The starting design, a nanobody, sat against an IPT/TIG domain from a Streptomyces protein, with CDR3 running along one target strand and CDR1, CDR2 and part of the framework covering the surface beside it. The structures were computed rather than measured, and every verdict on binding is a prediction drawn from a modeled interface.

Target: MTFTLTGTNLAQATAVLVGATPAGFTVVSDSHIVVDAPPGTAGPLDVTVTTPGGISSPKTYNRVAAPGI

Starting nanobody: QVQLVESGGGSVQAGGSLRLSCAASGSTSSINVMGWFRQAPGKEREGVAALLPRPGRTYYANSVKGRFTVSLDNAKNTVYLQMNSLKPEDTALYYCAAVLRIRGRNGRGSSETYWGQGTQVTVSA

Backbone model:
């Protein structure tokens, strides 16, 4: 599952964490990162981005439950 | 290229402790985050703990907070997972992962994730 983070000063991003989980990511621009979120339990998850300038404040992402059958 | 080798798994009774090691080799100066994941039979792989070497920040899944501690030995390029107060539900195959940033030509870049082979942890009642 992928989603886009928007923000500032993202060009130099070195890590993205979804909760306690390192995530794959692609830096699209200084303002946009595409995150490859790991599967998991639905509900709120804090996402942080790390650059040489520091670790961002957490932004809450709300994971949607997997479809049932 | 990074290679990761886990060790330290085994069997222990509930309440016991184990320490897992993950030795990194290759282009280790480029590692931006080290993480521990686990997968129990019939469940999805889940993140357990992570460490950002710069500035040394650690993160833990709620299910292991207060019981597990991740740490780094920079001299050995080795990350550890100290697991205390182990429970049967901690039984899983534990994986180490390393994430690196790969820069593209146009100022864009993506991450690349390297995985170890895994080490089994079994906790009996």
């Amino acid at each position: 599952m992928t989603f886009t983070l928007t923000g500032t000063n993202l060009a130099q991003a070195t890590a993205v964490l979804v909760g306690a989980t390192p995530a794959g990511f692609t830096v699209v621009s200084d303002s946009h990162i595409v995150v490859d979120a790991p599967p998991g339990t639905a509900g709120p998850l804090d996402v942080t981005v790390t650059t040489p300038g520091g670790i961002s404040s957490p932004k809450t992402y709300n994971r949607v439950a997997a479809p049932g059958i | 290229q990074v290679q990761l080798v886990e060790s330290g798994g085994g069997s222990v009774q509930a309440g016991g402790s184990l320490r897992l090691s993950c030795a990194a080799s290759g282009s280790t100066s480029s590692i931006n985050v080290m993480g521990w994941f686990r997968q129990a039979p019939g469940k999805e792989r889940e993140g357990v703990a992570a460490l950002l070497p710069r500035p040394g920040r650690t993160y833990y899944a709620n299910s292991v907070k207060g019981r597990f501690t991740v740490s780094l030995d920079n001299a050995k390029n080795t990350v550890y997972l100290q697991m205390n107060s182990l429970k049967p539900e901690d039984t899983a195959l534990y994986y180490c992962a390393a994430v690196l940033r790969i820069r593209g030509r146009n100022g864009r870049g993506s991450s690349e994730t390297y995985w170890g082979q895994g080490t089994q942890v079994t906790v009996s009642a």

Numbering runs sequentially along each chain, not by an antibody scheme. In CDR3, G109 and S111 paired backbone to backbone with target V27 and F25, while R101 and R103 hydrogen-bonded to the target's A11–A13 loop. N32 in CDR1 bonded to the backbone of target T14. Binder V33, F37 and A50 gathered around target P22, and framework E44 reached target P39. In CDR2, L52, P55, R57 and Y59 covered a nonpolar patch formed by the target's L17, A20 and I55. Each mutant was compared with its parent, the best design up to that point.

R57→Y loosened the predicted hold on the target. The CDR2 arginine had lain against target I55, and with tyrosine the mutant could not be placed reliably. A flexible chain may fit alongside that isoleucine more easily than a rigid ring, though that is only an inference. The parent was kept.

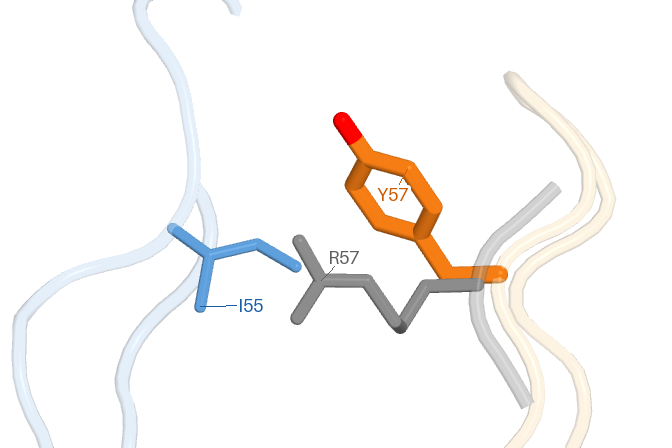
R57→Y beside target I55, with the old side chain gray, the new one orange and target residues blue, as in all the close-ups. These views use one predicted model apiece and draw its polar contacts as dashes; some don't hold up in repeat predictions, and the text doesn't count them.

Swapping in R54→Q/G104→D gave what was predicted to be about as good a binder. Position 54 in CDR2 stayed clear of the target, and the new CDR3 aspartate only grazed target T26. Nearby, binder R101 traded target F25 and V27 for Q12, and R108 picked up T26. The contacts moved around with no evident net benefit, and neither substitution was carried forward.

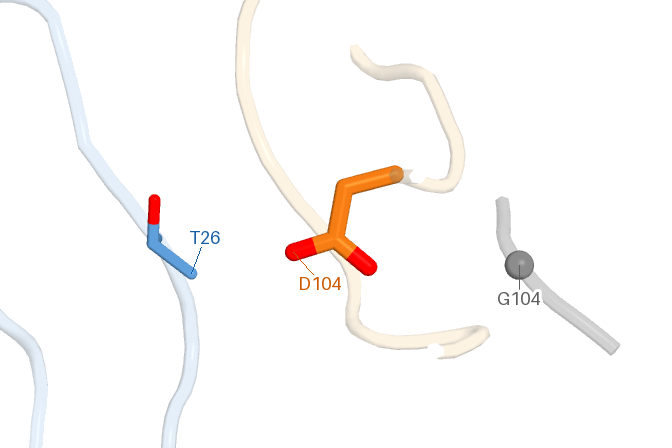
G104→D near target T26, with the old binder laid onto the new pose.

Predicted affinity increased with P53→V/V99→F. Neither proline nor valine at 53 in CDR2 made steady contact. In CDR3, V99 had only brushed target P22, A23 and F25, whereas phenylalanine settled against P22. Aromatic faces pair well with proline rings, which makes F99 the more obvious explanation, but losing P53 could also have changed how CDR2 sat. Both went into the new parent.

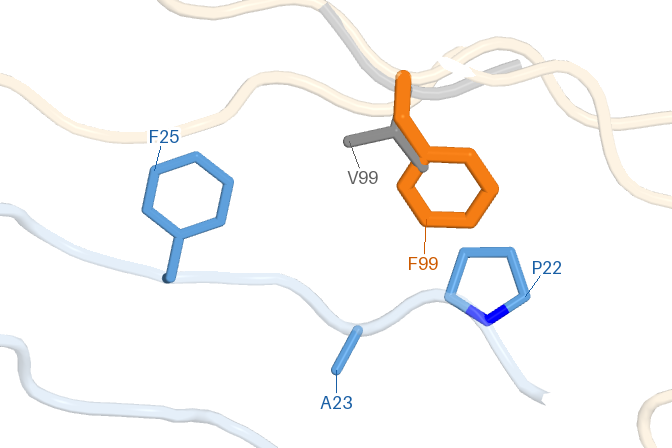
V99→F with target P22, A23 and F25.

G109→Y tightened the modeled grip. Glycine had offered only its backbone hydrogen bonding to target V27; tyrosine preserved that and laid its side chain against V27 and Q12. Binder R101 shifted from target A11, F25 and V27 to bond with the Q12 backbone and touch T14, and R108 gained a bond to the backbone of target V28. The ring probably helped by covering surface that glycine could not reach, at no cost to the strand pairing. This mutant became the parent.

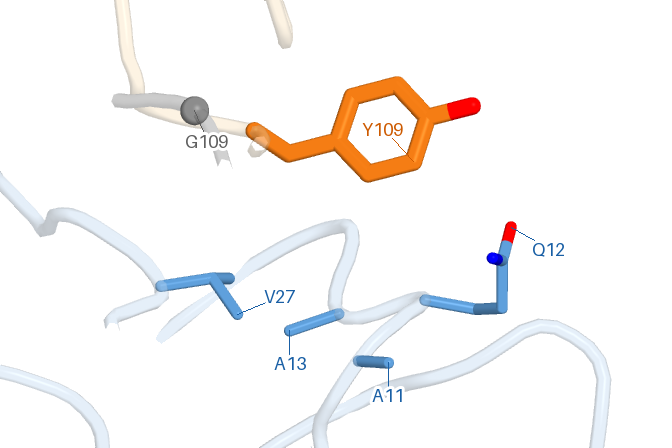
G109→Y with target A11, Q12, A13 and V27.

Putting in G35→F made for a far weaker predicted binder. The CDR1 glycine had no lasting contact of its own, and the mutant found no convincing docked position. Position 35 lies close to the residues cradling target P22, so a phenyl ring probably demanded more room than there was. Glycine stayed.

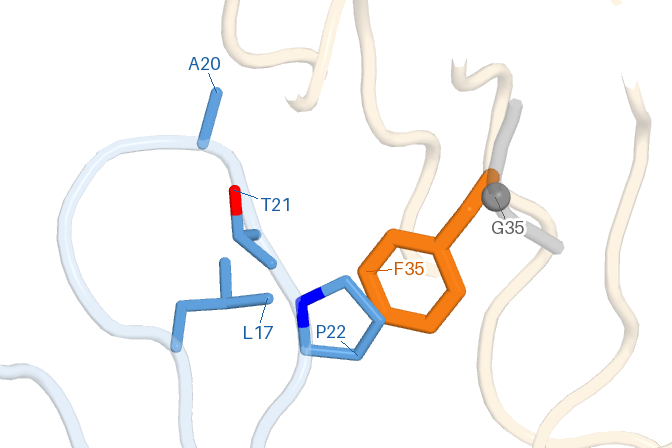
G35→F with target L17, A20, T21 and P22.

Computed affinity fell with L52→T/R108→K. Leucine in CDR2 had rested on target I55, but the shorter, more polar threonine only skimmed L17, T50 and I55. In CDR3, lysine kept the positive charge yet gave up arginine's packing and backbone hydrogen bond at target V28, leaning on V27 instead. Either loss could have been responsible, and the pair was dropped.

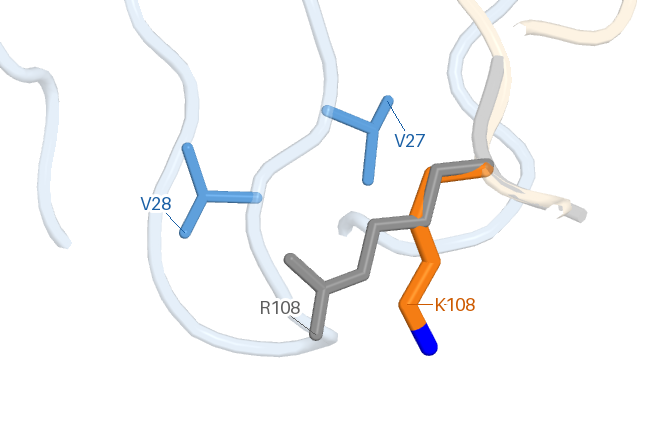
R108→K with target V27 and V28.

R57→L/Y109→R left the predicted hold much looser. Leucine hardly reached target I55, and binder P55 lost touch with it too. R109 kept the backbone pairing and packing with target V27 and added hydrogen bonds to Q12 and the A11 backbone, while binder R108 lost its bond to V28. The new polar contacts evidently did not make up for the other changes, although the blame cannot be divided between the two sites. The parent stood.

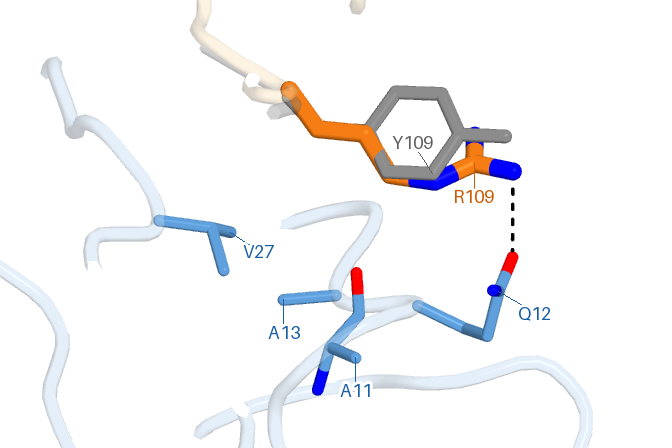
Y109→R with target A11, Q12, A13 and V27.

Introducing F99→V/Y109→G, which restored the starting residues at both sites, produced a weaker binder in the model. Valine again only grazed the surface around target P22, and glycine retained just the backbone link to V27. Binder R101 swung from target Q12 and T14 back to A11, while V33 and L52 recovered contacts with target A15 and L17. Since V53 was still present, it could not sustain the parent's standing by itself. Both aromatics were retained.

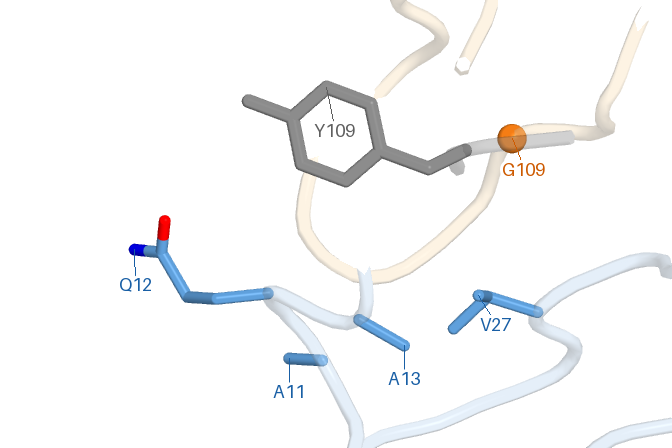
Y109→G with target A11, Q12, A13 and V27.

Affinity was predicted to decrease with Y59→I. Both side chains at this CDR2 position met target L17 and A20, so the contacts alone did not explain the drop. A flat ring may cover that patch better than a short, branched chain. Y59 remained.

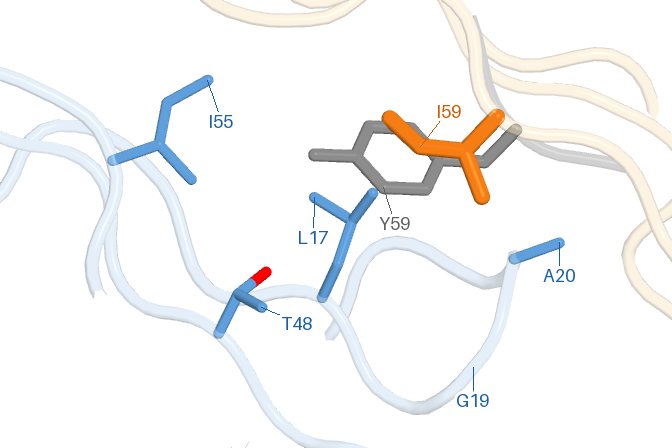
Y59→I with target L17, G19, A20, T48 and I55.

V33→I greatly slackened the modeled hold. Isoleucine kept the CDR1 contact with target P22 and added A15, and binder L52 now touched target T50. Those gains give no account of the result; perhaps the extra methylene crowded a spot that was already snug. The substitution was discarded, a reminder that more contacts need not mean a better fit.

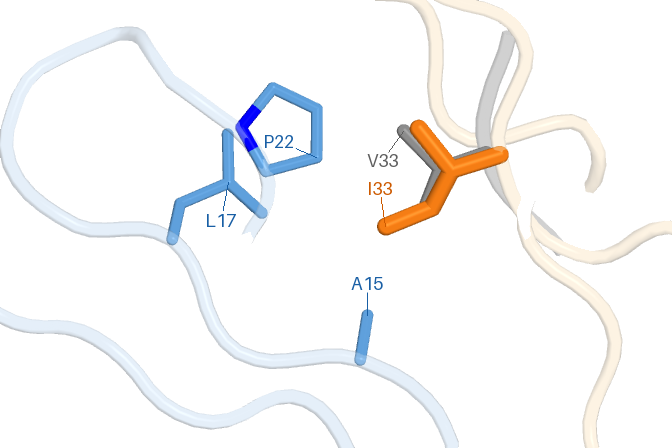
V33→I with target A15, L17 and P22.

With N32→L swapped in, the nanobody was expected to bind more weakly. Leucine still lay against target T14, but it had no way to make the asparagine's hydrogen bond to the T14 backbone. That points to the amide as the useful part of this CDR1 residue, and asparagine was kept.

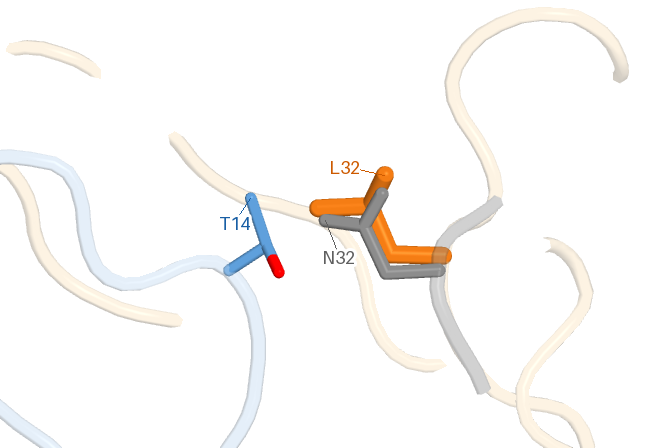
N32→L beside target T14.

Predicted affinity dropped steeply after A50→R. The alanine methyl in CDR2 had sat directly against target P22, and the arginine mutant yielded no trustworthy complex. A long, charged side chain would probably be hard both to fit and to solvate in that nonpolar pocket. The parent was unchanged.

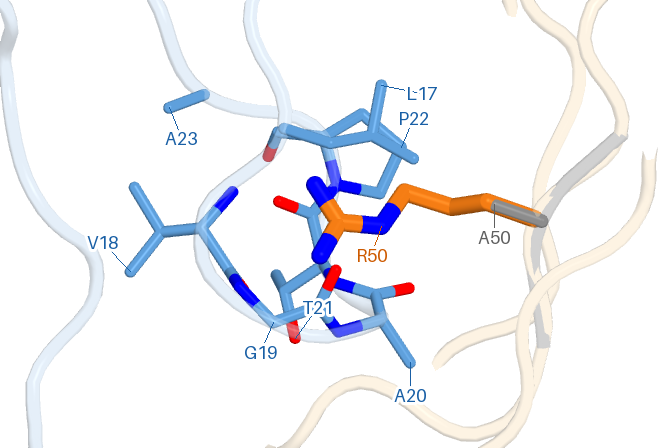
A50→R with target L17 through A23, the mutant laid onto the earlier design's pose.

G35→S/S110→Q made the predicted grip firmer. Serine reached target P22 where glycine had not, apparently fitting a space too tight for phenylalanine. Glutamine in CDR3 lay against target T26, as serine had before it, and binder R108 gained T26 while losing its hydrogen bond to the V28 backbone. Filling a small gap beside the proline is an attractive explanation, but neither substitution was tried alone. Both were carried into the new parent.

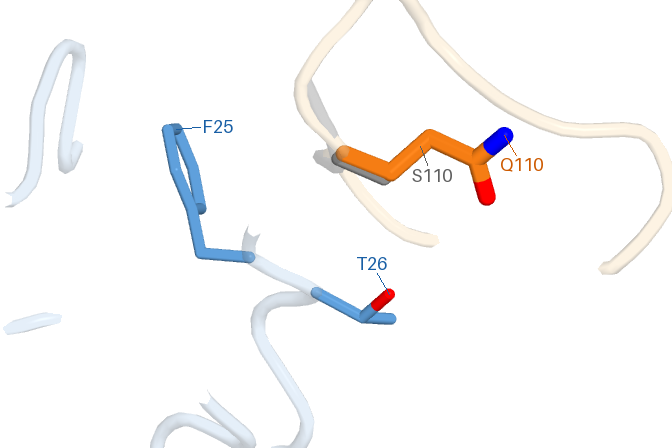
S110→Q with target F25 and T26.

Bringing in N32→H/V33→W gave a much poorer predicted binder. The parent's CDR1 had engaged target T14 and P22 through these positions, and the mutant had no dependable binding position. Tryptophan is a natural suspect, given how isoleucine fared at 33, but histidine may also have spoiled the hydrogen bond to T14. Neither was kept.

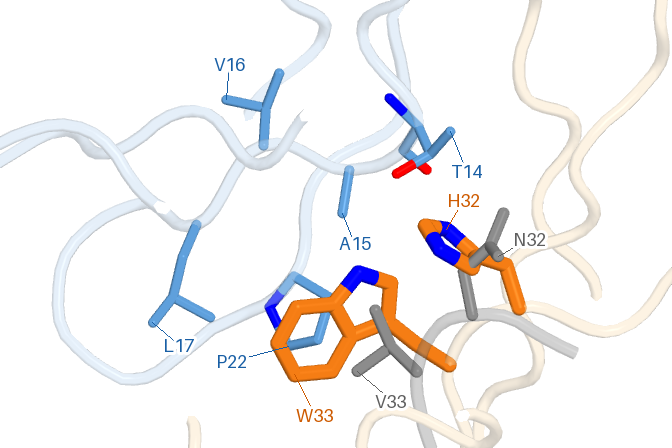
N32→H/V33→W with target T14, A15, V16, L17 and P22.

Modeled affinity was roughly maintained with R108→W/Q110→S. Tryptophan spread over target A11, V27, V28 and S29, in place of arginine's contacts with T26 and V28, and serine still touched T26. Binder Y109 shifted its packing from target V27 to Q12, and R101 lost its bond to the A13 backbone. This stretch of CDR3 seemed tolerant, though a gain at one site could have masked a loss at the other. The parent was retained.

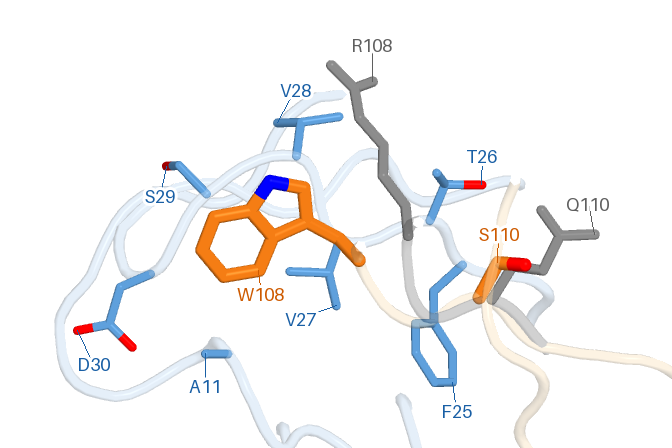
R108→W/Q110→S with target A11 and F25 through D30.

A50→E/R108→L left the computed hold far looser. The parent's contacts from these positions, to target P22 and to T26 and V28, could not be followed because the mutant did not dock with any certainty. Position 108 had just accommodated a large hydrophobic residue, whereas 50 had already fared badly with arginine. I would therefore suspect the carboxylate forced against the proline, though it was not tested alone. The pair was set aside.

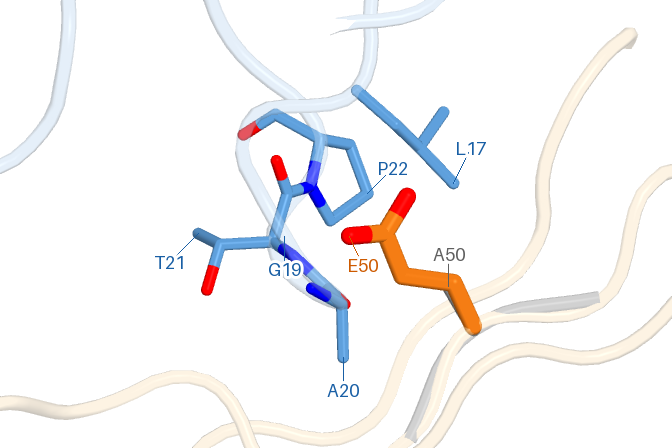
A50→E with target L17, G19, A20, T21 and P22, the mutant laid onto the earlier design's pose.

Swapping in L52→A/Q110→E weakened the predicted binding. Alanine fell short of target I55, while glutamate kept the contact with T26. As with threonine earlier, a shorter residue at 52 accompanied a poorer result, although both mutants carried a second change, and here the added negative charge may have mattered. Neither substitution was adopted.

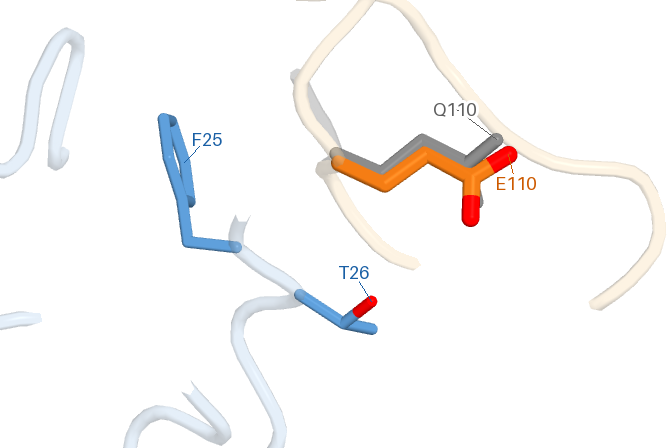
Q110→E with target F25 and T26.

The best design overall was thus the parent carrying G35→S/P53→V/V99→F/G109→Y/S110→Q. It was predicted to bind far better than the start, and its interface was modeled with confidence.

Final nanobody: QVQLVESGGGSVQAGGSLRLSCAASGSTSSINVMSWFRQAPGKEREGVAALLVRPGRTYYANSVKGRFTVSLDNAKNTVYLQMNSLKPEDTALYYCAAFLRIRGRNGRYQSETYWGQGTQVTVSA

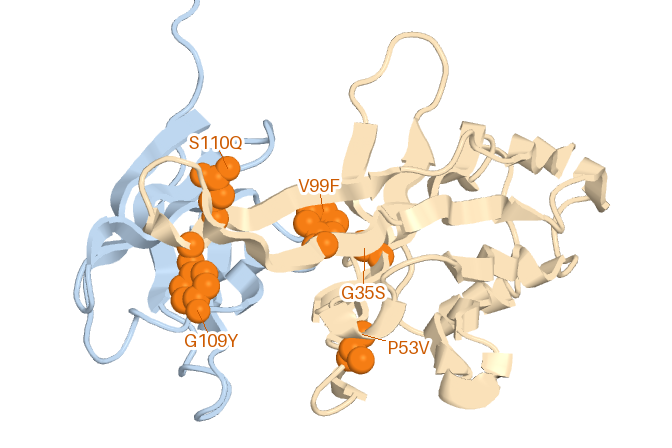
The final complex, with the target pale blue, the binder pale orange and the side chains that differ from the start as orange spheres.

The predictions favor a binder that fits closely around target P22, with valine at 33, alanine at 50, a small residue such as serine at 35, and aromatic rings at 37 and 99. They also favor CDR3 backbone pairing from 109 and 111 to target V27 and F25, with tyrosine at 109 covering V27, the clearest gain from a single substitution. Polar side chains suit the target backbone around Q12–T14, where the binder's N32 and R101 made hydrogen bonds. Over the target's L17, A20 and I55, the preferred set was leucine at 52, arginine at 57 and tyrosine at 59, while 108 and 110 appeared to allow more variety. What the models argue against most is crowding P22, whether by enlarging 33, putting a ring at 35 or placing a long, charged residue at 50. They also discourage removing the amide at 32 and, less certainly, shortening 52.